User: The target is dynein light chain from Sordariomycetes: MADAKSTSPAPREKLEAQVKSADMTEDMQQECIEVAQEAMAKFTIEKDIAQHIKRTFDERKGPTWHCIVGRNFGSFVTHETKHFIYFYLGHCAILLFKTQ
The starting antibody Fv, numbered sequentially along each chain (H: heavy, L: light), is: VH: QVQLVQSGAEVKKPGASVKVSCKASGYSFDVSFMHWVRQAPGQGLEWMGRILPGFGDIKYAPRLQDRVTMTRDTSTSTVYMELSSLRSEDTAVYYCARFRRASYRDRQPRSYWGQGTTVTVSS VL: DVVMTQSPLSLPVTLGQPASISCKSSQSLLDSDGYSYLNWFQQRPGQSPRRLIYKASNRASGVPDRFSGSGSGTDFTLKISRVEAEDVGVYYCMQYLDEPRTFGQGTRLEIK

In silico complex, binder last:
């Protein structure tokens, strides 16, 4: 069943990343990209991708992280210093930031 | 088997430019930061900047930002560093490097460095 | 820029004896995740650097367990429990919490 397209373990080497805005160490930016790649390999629904990223960061970095995944959206948020990134990975726009 | 292979040594006169290439293989080039670091003879390491090759997201060290340009060619998985208005103090070995993070599959990540490119600036 | 200061700058050691290298940063490298963002690198003569330690105390792949890192915040130490001949080279700390990434001056380890 998962032999055609959407559910195959398709490699992620064709995704391209573009950081649009960041207040975040470059090391953590790389971690965000890696976790997002993992999420997009496991899930196709944007909400599930966002949930995976948020939960991974809560576990690794402590609460409270927030993640929005979509194609094209505006945003304005308040975040903890050094804990904000907005980036594209493939067709997904991903906003990830930490509060308190 | 991550591999970073750099272009050969260069001898330049003051005021010229040099462009060093770094060809990458064995990993997802478009989504991994690549760094440039240089080392003058008998001296320590100096970070020059980094690029995320997919769309060319770049950050330069402030001390060099007026003279350094980083580019890439995604079709050949190659990054380039160009340094203009060369001075004798730019004589150094120039490295490209990738600093891999710990992940589920690699819990003790290593760094990967090119072999280095010697640039000599002399009159 | 975050200034990284190593001591000593020259470290002659007898084979089989321990070695210790200090690295201090001009500001804290501790992030809210509880980790200090400090690498240690080794550069053997004529070679590219290689990473020994990441996040202050974690050994990178392929690094012998005679190497250990410790410290947090602003003060860090690299220890080699028993120096071997292949340990000759220059050791650098590097902070990677802020950009630009910055290195210590290096510590040259030599066998007496």
């Amino acid at each position: 069943m998962a032999d055609a397209k959407s559910t195959s373990p398709a490699p992620r080497e064709k995704l391209e990343a573009q950081v649009k805005s960041a207040d975040m160490t470059e090391d953590m930016q790389q971690e965000c990209i890696e976790v997002a790649q993992e999420a997009m390999a496991k899930f196709t629904i944007e909400k599930d991708i966002a949930q995976h990223i948020k939960r991974t960061f809560d576990e690794r970095k402590g609460p409270t992280w927030h993640c929005i995944v979509g194609r094209n959206f505006g945003s304005f948020v308040t975040h903890e210093t050094k804990h904000f990134i907005y980036f594209y990975l493939g067709h997904c726009a991903i906003l990830l930031f930490k509060t308190q | 088997q991550v591999q970073l292979v750099q272009s050969g040594a260069e001898v330049k006169k003051p005021g010229a430019s040099v462009k060093v290439s770094c060809k990458a293989s064995g990993y997802s080039f478009d989504v991994s930061f690549m760094h440039w670091v240089r080392q003058a003879p008998g001296q320590g390491l100096e970070w020059m900047g980094r690029i995320l090759p997919g769309f060319g997201d770049i950050k330069y060290a402030p001390r060099l930002q007026d003279r350094v340009t980083m580019t890439r060619d995604t079709s050949t998985s190659t990054v380039y560093m160009e340094l203009s208005s060369l001075r004798s103090e730019d004589t150094a070995v120039y490295y490209c490097a990738r600093f891999r993070r710990a992940s589920y599959r690699d819990r003790q990540p290593r760094s990967y460095w090119g072999q280095g490119t010697t640039v000599t600036v002399s009159s | 820029d975050v200034v990284m200061t190593q001591s000593p700058l020259s470290l002659p050691v007898t084979l089989g004896q321990p070695a210790s290298i200090s690295c201090k940063s001009s500001q804290s490298l501790l992030d809210s995740d509880g980790y200090s963002y400090l690498n240690w690198f080794q550069q053997r003569p004529g070679q590219s650097p290689r990473r020994l330690i990441y996040k202050a105390s974690n050994r990178a792949s392929g690094v012998p367990d005679r190497f250990s890192g410790s410290g947090s915040g602003t003060d860090f130490t690299l220890k080699i429990s028993r120096v071997e001949a292949e340990d000759v080279g220059v050791y650098y700390c590097m902070q990677y919490l802020d950009e630009p990434r910055t290195f210590g001056q290096g510590t040259r380890l030599e066998i007496k």

Expert: All structures and outcomes here are computed predictions, not measurements.

User: How's binding affected by H:Ser28Lys/H:His35Tyr/L:Glu99Arg?

Expert: Negatively, by prediction, so the starting design remains the reference. There, H:His35 rests against target Glu26, L:Glu99 grazes it, and H:Ser28 has no stable partner. The variant cannot be placed reliably, leaving the cause unclear.

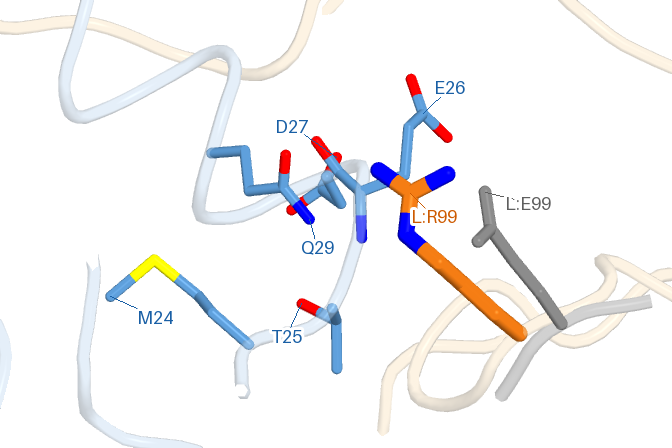
L:Glu99Arg overlaid on the reference pose, old side chain gray and new orange, with target Thr25, Glu26 and Asp27 in blue. Throughout, dashed lines are the polar contacts of just the one model drawn; some don't hold up in repeat predictions, and the text doesn't count them.

User: Is the H:Phe55Pro/L:Asp31Glu/L:Tyr37Ile/L:Tyr96Gly variant going to bind worse?

Expert: Yes, it is predicted to. It removes three rings: H:Phe55 against target Glu16 and Gln18, and both tyrosines against target Asp27. Lost packing is a plausible cause, though the new pose is uncertain.

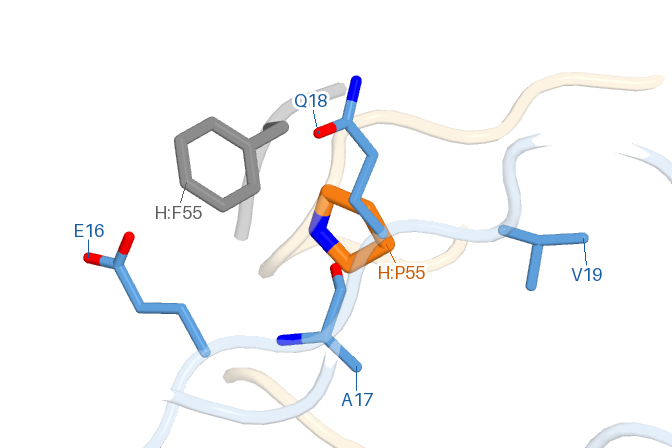
H:Phe55Pro on the reference pose, beside target Glu16 through Val19.

User: Is H:Val31Ile/H:Phe33Glu/L:Asp33Phe/L:Leu97Val harmful or helpful to the complex?

Expert: Harmful, in the model. No dependable pose emerges, but H:Phe33Glu would put an acid where a ring meets target Glu26, and L:Asp33Phe gives up a salt bridge to target Lys61. Either could hurt.

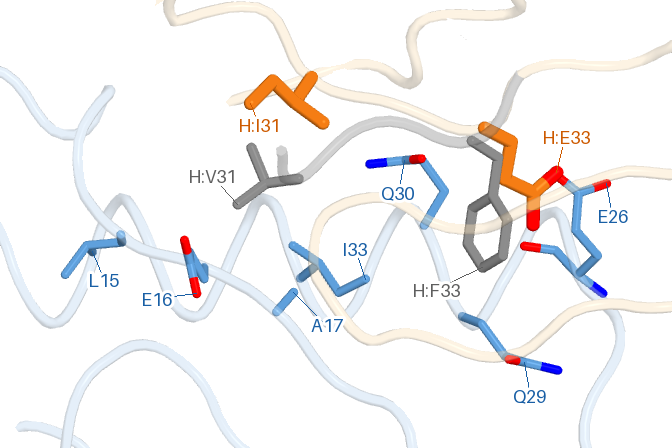
H:Val31Ile/H:Phe33Glu on the reference pose, near target Glu16, Glu26 and Gln30.

User: Is L:Tyr35Asn/L:Arg101His expected to increase affinity?

Expert: No; a decrease is expected. L:Tyr35 has no lasting contact, whereas L:Arg101 pairs with target Glu26. Shorter and mostly neutral, histidine probably cannot keep that salt bridge, although the variant's placement is unresolved.

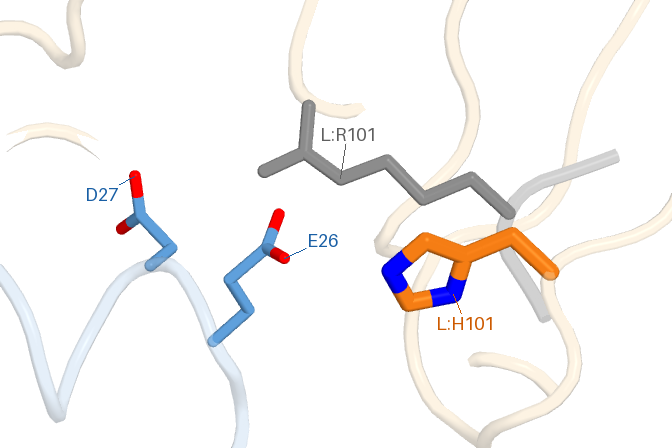
L:Arg101His beside target Glu26 and Asp27.

User: Comment on whether H:Gly54Asp/H:Asp57Leu/L:Asp98His favours or disfavours binding.

Expert: It disfavours predicted binding. L:Asp98His removes the charge paired with target Lys82, and H:Gly54Asp adds an acid near target Glu16. Without a trustworthy pose, both explanations are tentative.

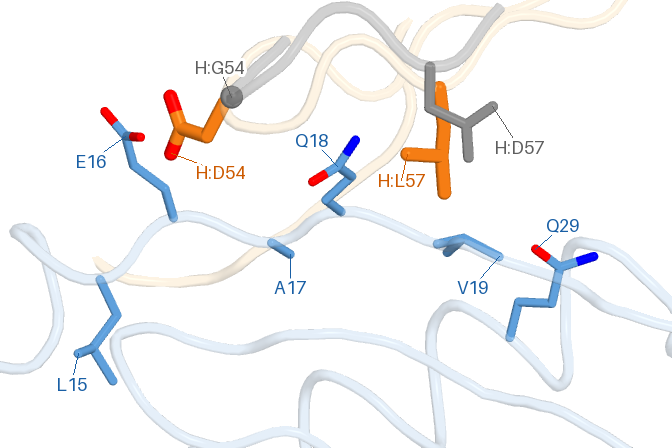
H:Gly54Asp/H:Asp57Leu on the reference pose, near target Glu16, Ala17 and Val19.

User: How's binding affected by H:Gly56Arg/H:Arg101Tyr/L:Asp33Glu?

Expert: Very positively, by prediction; this becomes the reference. H:Arg56 gains a salt bridge to target Glu16. H:Tyr101 gives up arginine's bridges to target Asp27 and Glu31, but ends its like-charge encounter with Lys61 and hydrogen-bonds to Glu26. L:Glu33 trades target Lys61 for Lys98 and hydrogen-bonds to His83, though it approaches acidic Glu80.

The pose also shifts, pairing H:Arg50 with target Glu26 and bonding H:Phe55 to target Val19, backbone to backbone. No single mutation can take the credit.

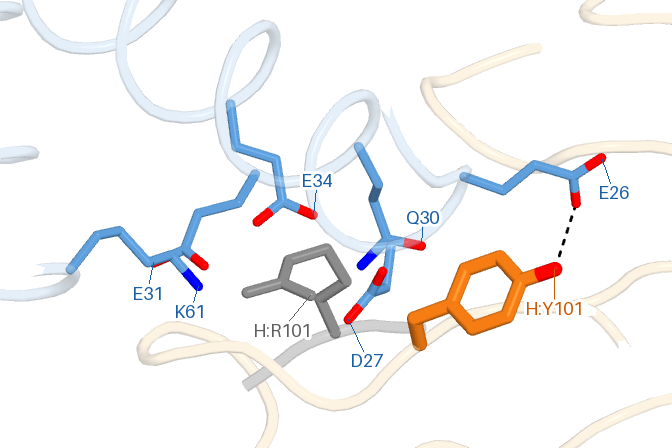
H:Arg101Tyr among target Glu26, Asp27, Gln30 and Lys61.

User: Is the H:Gly54Pro/L:Ser32Asp/L:Tyr37Phe/L:Asp98Asn variant going to bind worse?

Expert: Yes, worse in the model. L:Asp32 replaces a hydrogen bond to target Glu80 with a like charge. L:Phe37 still lies against target Thr25 and Asp27 but loses both hydrogen bonds, and L:Asn98 loses the bridge to target Lys82. Similar shape apparently cannot replace polar pairing.

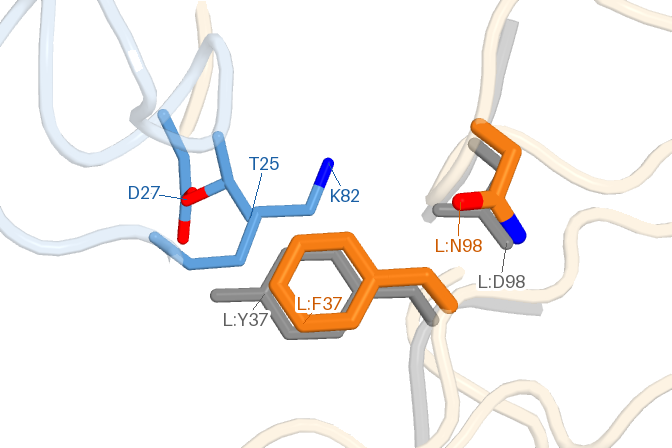
L:Tyr37Phe/L:Asp98Asn with target Thr25, Asp27 and Lys82.

User: Is H:Val31Gln/H:Ser103Thr harmful or helpful?

Expert: Very harmful, as computed. In the reference, H:Val31 sits against target Gln30 and Ile33, and H:Ser103 hydrogen-bonds to target Glu34. The variant has no reliable pose, so contacts don't explain the size of the loss.

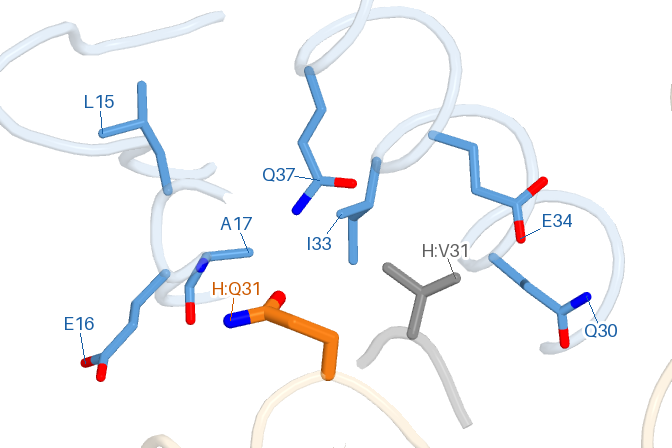
H:Val31Gln near target Gln30, Ile33 and Gln37.

User: Is H:Tyr101Asn/H:Arg105Lys expected to increase affinity?

Expert: No; a large decrease is expected. H:Tyr101, in the third heavy-chain loop, spans target Glu26, Asp27 and Gln30, while asparagine reaches only Asp27. H:Arg105 has little contact to lose, so the missing ring is the likelier cause.

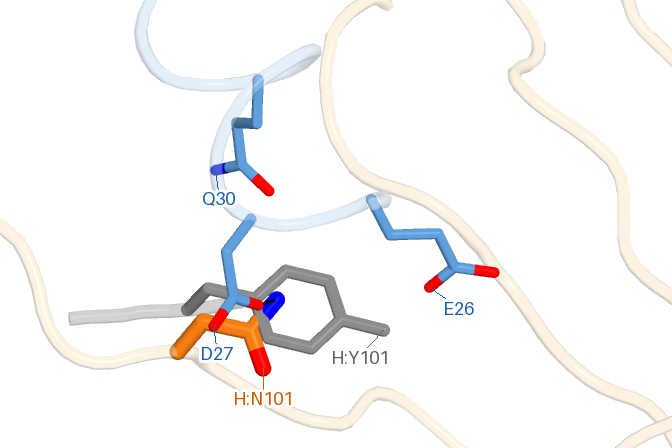
H:Tyr101Asn facing target Glu26, Asp27 and Gln30.

User: Comment on whether H:Phe55Ile/H:Arg56Lys favours or disfavours binding.

Expert: It strongly disfavours modelled binding. H:Phe55, in the second heavy-chain loop, covers target Ala17, Gln18, Val19, Ile33 and Leu89; isoleucine meets only Val19 and Lys20, without the backbone bond. H:Lys56 keeps its charge yet loses target Glu16, suggesting that charge alone cannot hold this loop in place.

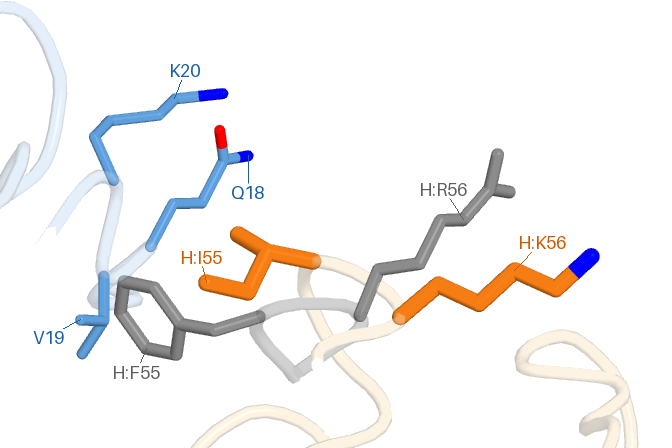
H:Phe55Ile/H:Arg56Lys near target Gln18, Val19 and Lys20, with the reference overlaid on the new pose.

User: How's binding affected by H:Asp57Ser/H:Phe99Ile?

Expert: Positively, by prediction, making this the reference. H:Ser57 touches target Val19 just as aspartate does, and H:Ile99 loses a marginal contact with target Gln30. Elsewhere, H:Arg105 gains a hydrogen bond to target Gln37. These small changes don't clearly explain the gain.

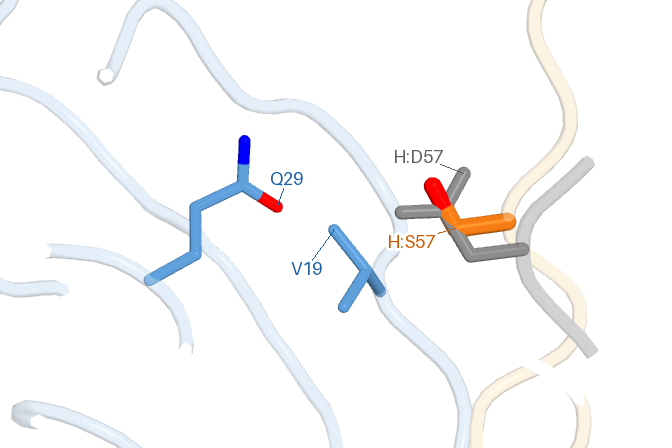
H:Asp57Ser beside target Val19 and Gln29.

User: Is the H:Arg50Ser/H:Phe55Leu/L:Arg101Lys variant going to bind worse?

Expert: Yes, weaker binding is predicted. L:Lys101 preserves its salt bridge to target Glu26, but H:Ser50 reduces the other to a hydrogen bond. H:Leu55 keeps the backbone bond and reaches target Phe87 while losing Ala17, Gln18 and Leu89. Reduced charge pairing and coverage may both contribute.

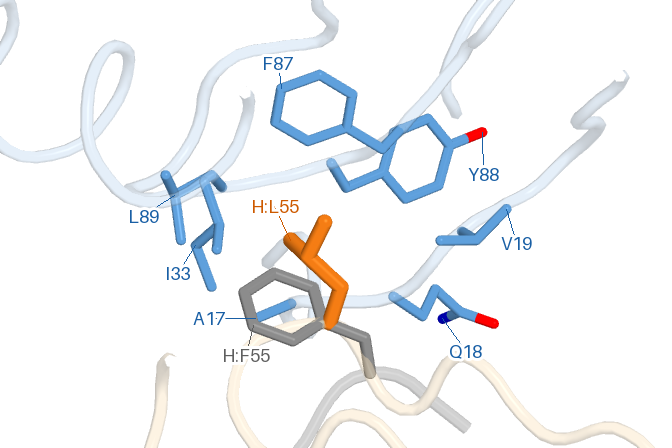
H:Phe55Leu among target Val19, Ile33, Phe87 and Leu89.

User: Is H:Val31Gln/H:Arg56Asn/H:Ser103Thr/L:Glu33Asp harmful or helpful?

Expert: Harmful, in the model. H:Gln31 hydrogen-bonds to target Gln37 and H:Thr103 keeps the bond to target Glu34, so both can fit here. However, the shorter H:Asn56 and L:Asp33 lose the bridges to target Glu16 and Lys98, plausibly explaining the decline.

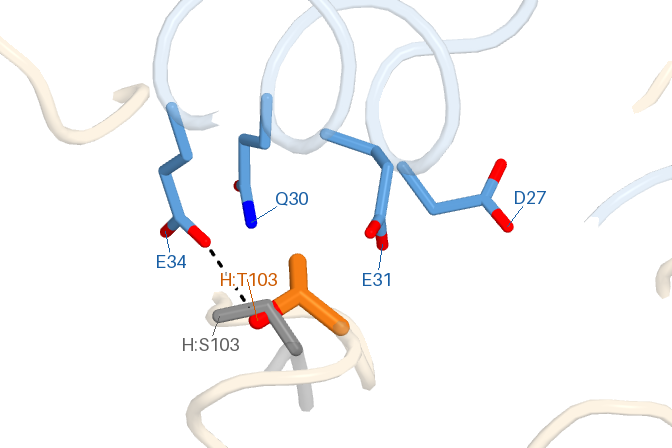
H:Ser103Thr near target Glu31 and Glu34.

User: Is H:Phe29Asn/H:Phe55Val/H:Arg105Gly/L:Glu33Gln expected to increase affinity?

Expert: No; a steep drop is expected. H:Val55 and H:Gly105 lose their hold on the target, neutral L:Gln33 leaves target His83 and Lys98, and H:Arg56 parts from target Glu16. Losing several anchors together probably accounts for it.

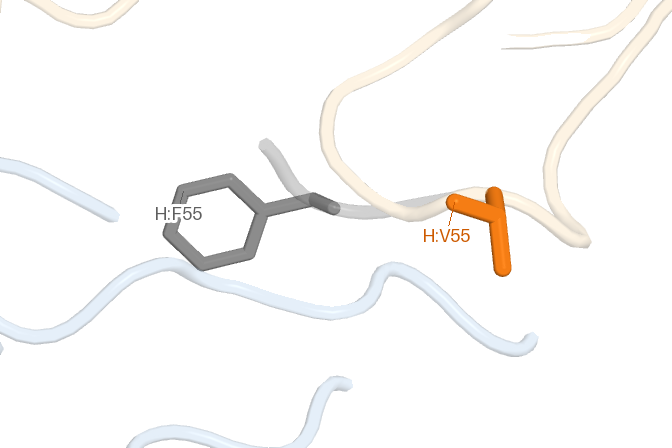
H:Phe55Val, with the reference overlaid on the new pose and no target residue close enough to draw.

User: Comment on whether H:Val31Ser/H:His35Pro/H:Ser103Thr/H:Arg105Thr favours or disfavours binding.

Expert: It favours predicted binding and becomes the reference. H:Ser31 stays against target Ile33 and adds a hydrogen bond to Glu34, while H:Arg100 settles against target Gln30. Yet the other three mutations remove hydrogen bonds to target Glu26, Glu34 and Gln37, so the contacts leave the gain largely unexplained.

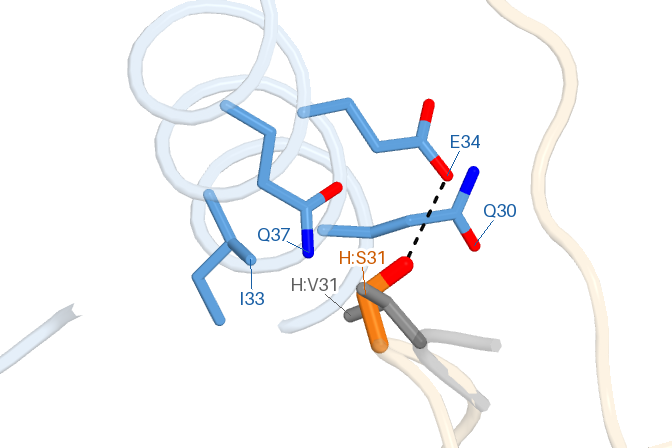
H:Val31Ser beside target Ile33 and Glu34.

User: How's binding affected by H:Arg50Glu/H:Phe55Leu/H:Tyr104Asp?

Expert: Very negatively, by prediction. H:Glu50 turns a salt bridge with target Glu26 into likely repulsion. H:Leu55 disengages this time, and H:Arg56 loses target Glu16. H:Asp104 gains a bridge to target Arg60 but sits near acidic Glu31, apparently too little compensation.

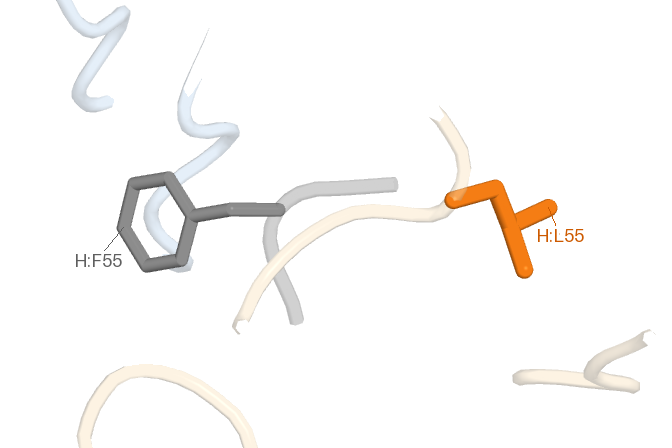
H:Phe55Leu, with the reference overlaid on the new pose and no target residue within drawing range.

User: Is the H:Ser31Met/H:Arg56Ser/H:Tyr104Phe/L:Glu33Asn variant going to bind worse?

Expert: Yes, worse as computed. H:Met31 and H:Phe104 preserve packing against target Ile33 and Arg60, and L:Asn33 still bonds to target His83. The likely cost is the lost hydrogen bond to target Glu34 and salt bridges to Glu16 and Lys98.

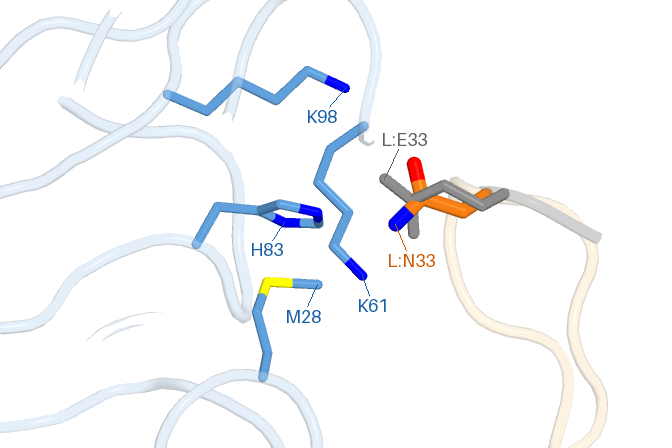
L:Glu33Asn near target His83 and Lys98.

User: Which design comes out best?

Expert: The one carrying H:Val31Ser/H:His35Pro/H:Gly56Arg/H:Asp57Ser/H:Phe99Ile/H:Arg101Tyr/H:Ser103Thr/H:Arg105Thr/L:Asp33Glu, predicted to bind far better than the start: VH: QVQLVQSGAEVKKPGASVKVSCKASGYSFDSSFMPWVRQAPGQGLEWMGRILPGFRSIKYAPRLQDRVTMTRDTSTSTVYMELSSLRSEDTAVYYCARIRYATYTDRQPRSYWGQGTTVTVSS VL: DVVMTQSPLSLPVTLGQPASISCKSSQSLLDSEGYSYLNWFQQRPGQSPRRLIYKASNRASGVPDRFSGSGSGTDFTLKISRVEAEDVGVYYCMQYLDEPRTFGQGTRLEIK

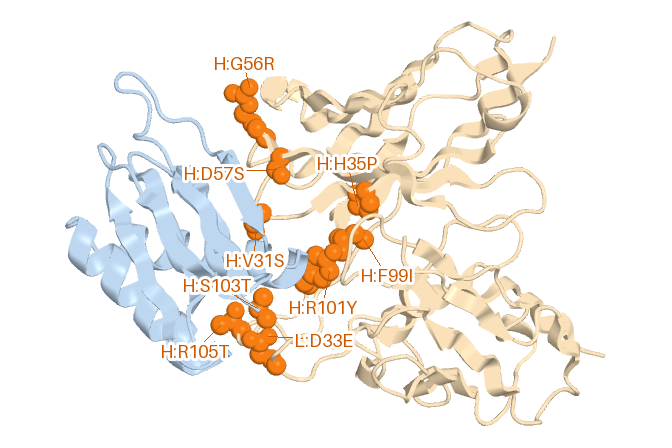
The final complex, target pale blue and binder pale orange, with mutated side chains as orange spheres.

User: What does this target want from a binder?

Expert: The predictions favour surrounding target Glu26 and Asp27 with positive charges and tyrosines: H:Arg50, L:Arg101 and H:Tyr101 for the former, L:Lys55 and L:Tyr37 for the latter. They favour an aromatic H:Phe55 on the hydrophobic patch of target Val19, Ile33 and Leu89, with a long, basic H:Arg56 reaching target Glu16. Light-chain acids, L:Glu33 and L:Asp98, suit target Lys98 and Lys82, while the small hydroxyl side chains of H:Ser31 and L:Ser32 suit target Glu34 and Glu80.

Because mutations always come in groups, these individual roles are inferences. Still, the predictions argue against replacing the rings of H:Phe55 or H:Tyr101, shortening or neutralising H:Arg56 or L:Glu33, and adding acids beside target Glu26 or Glu80.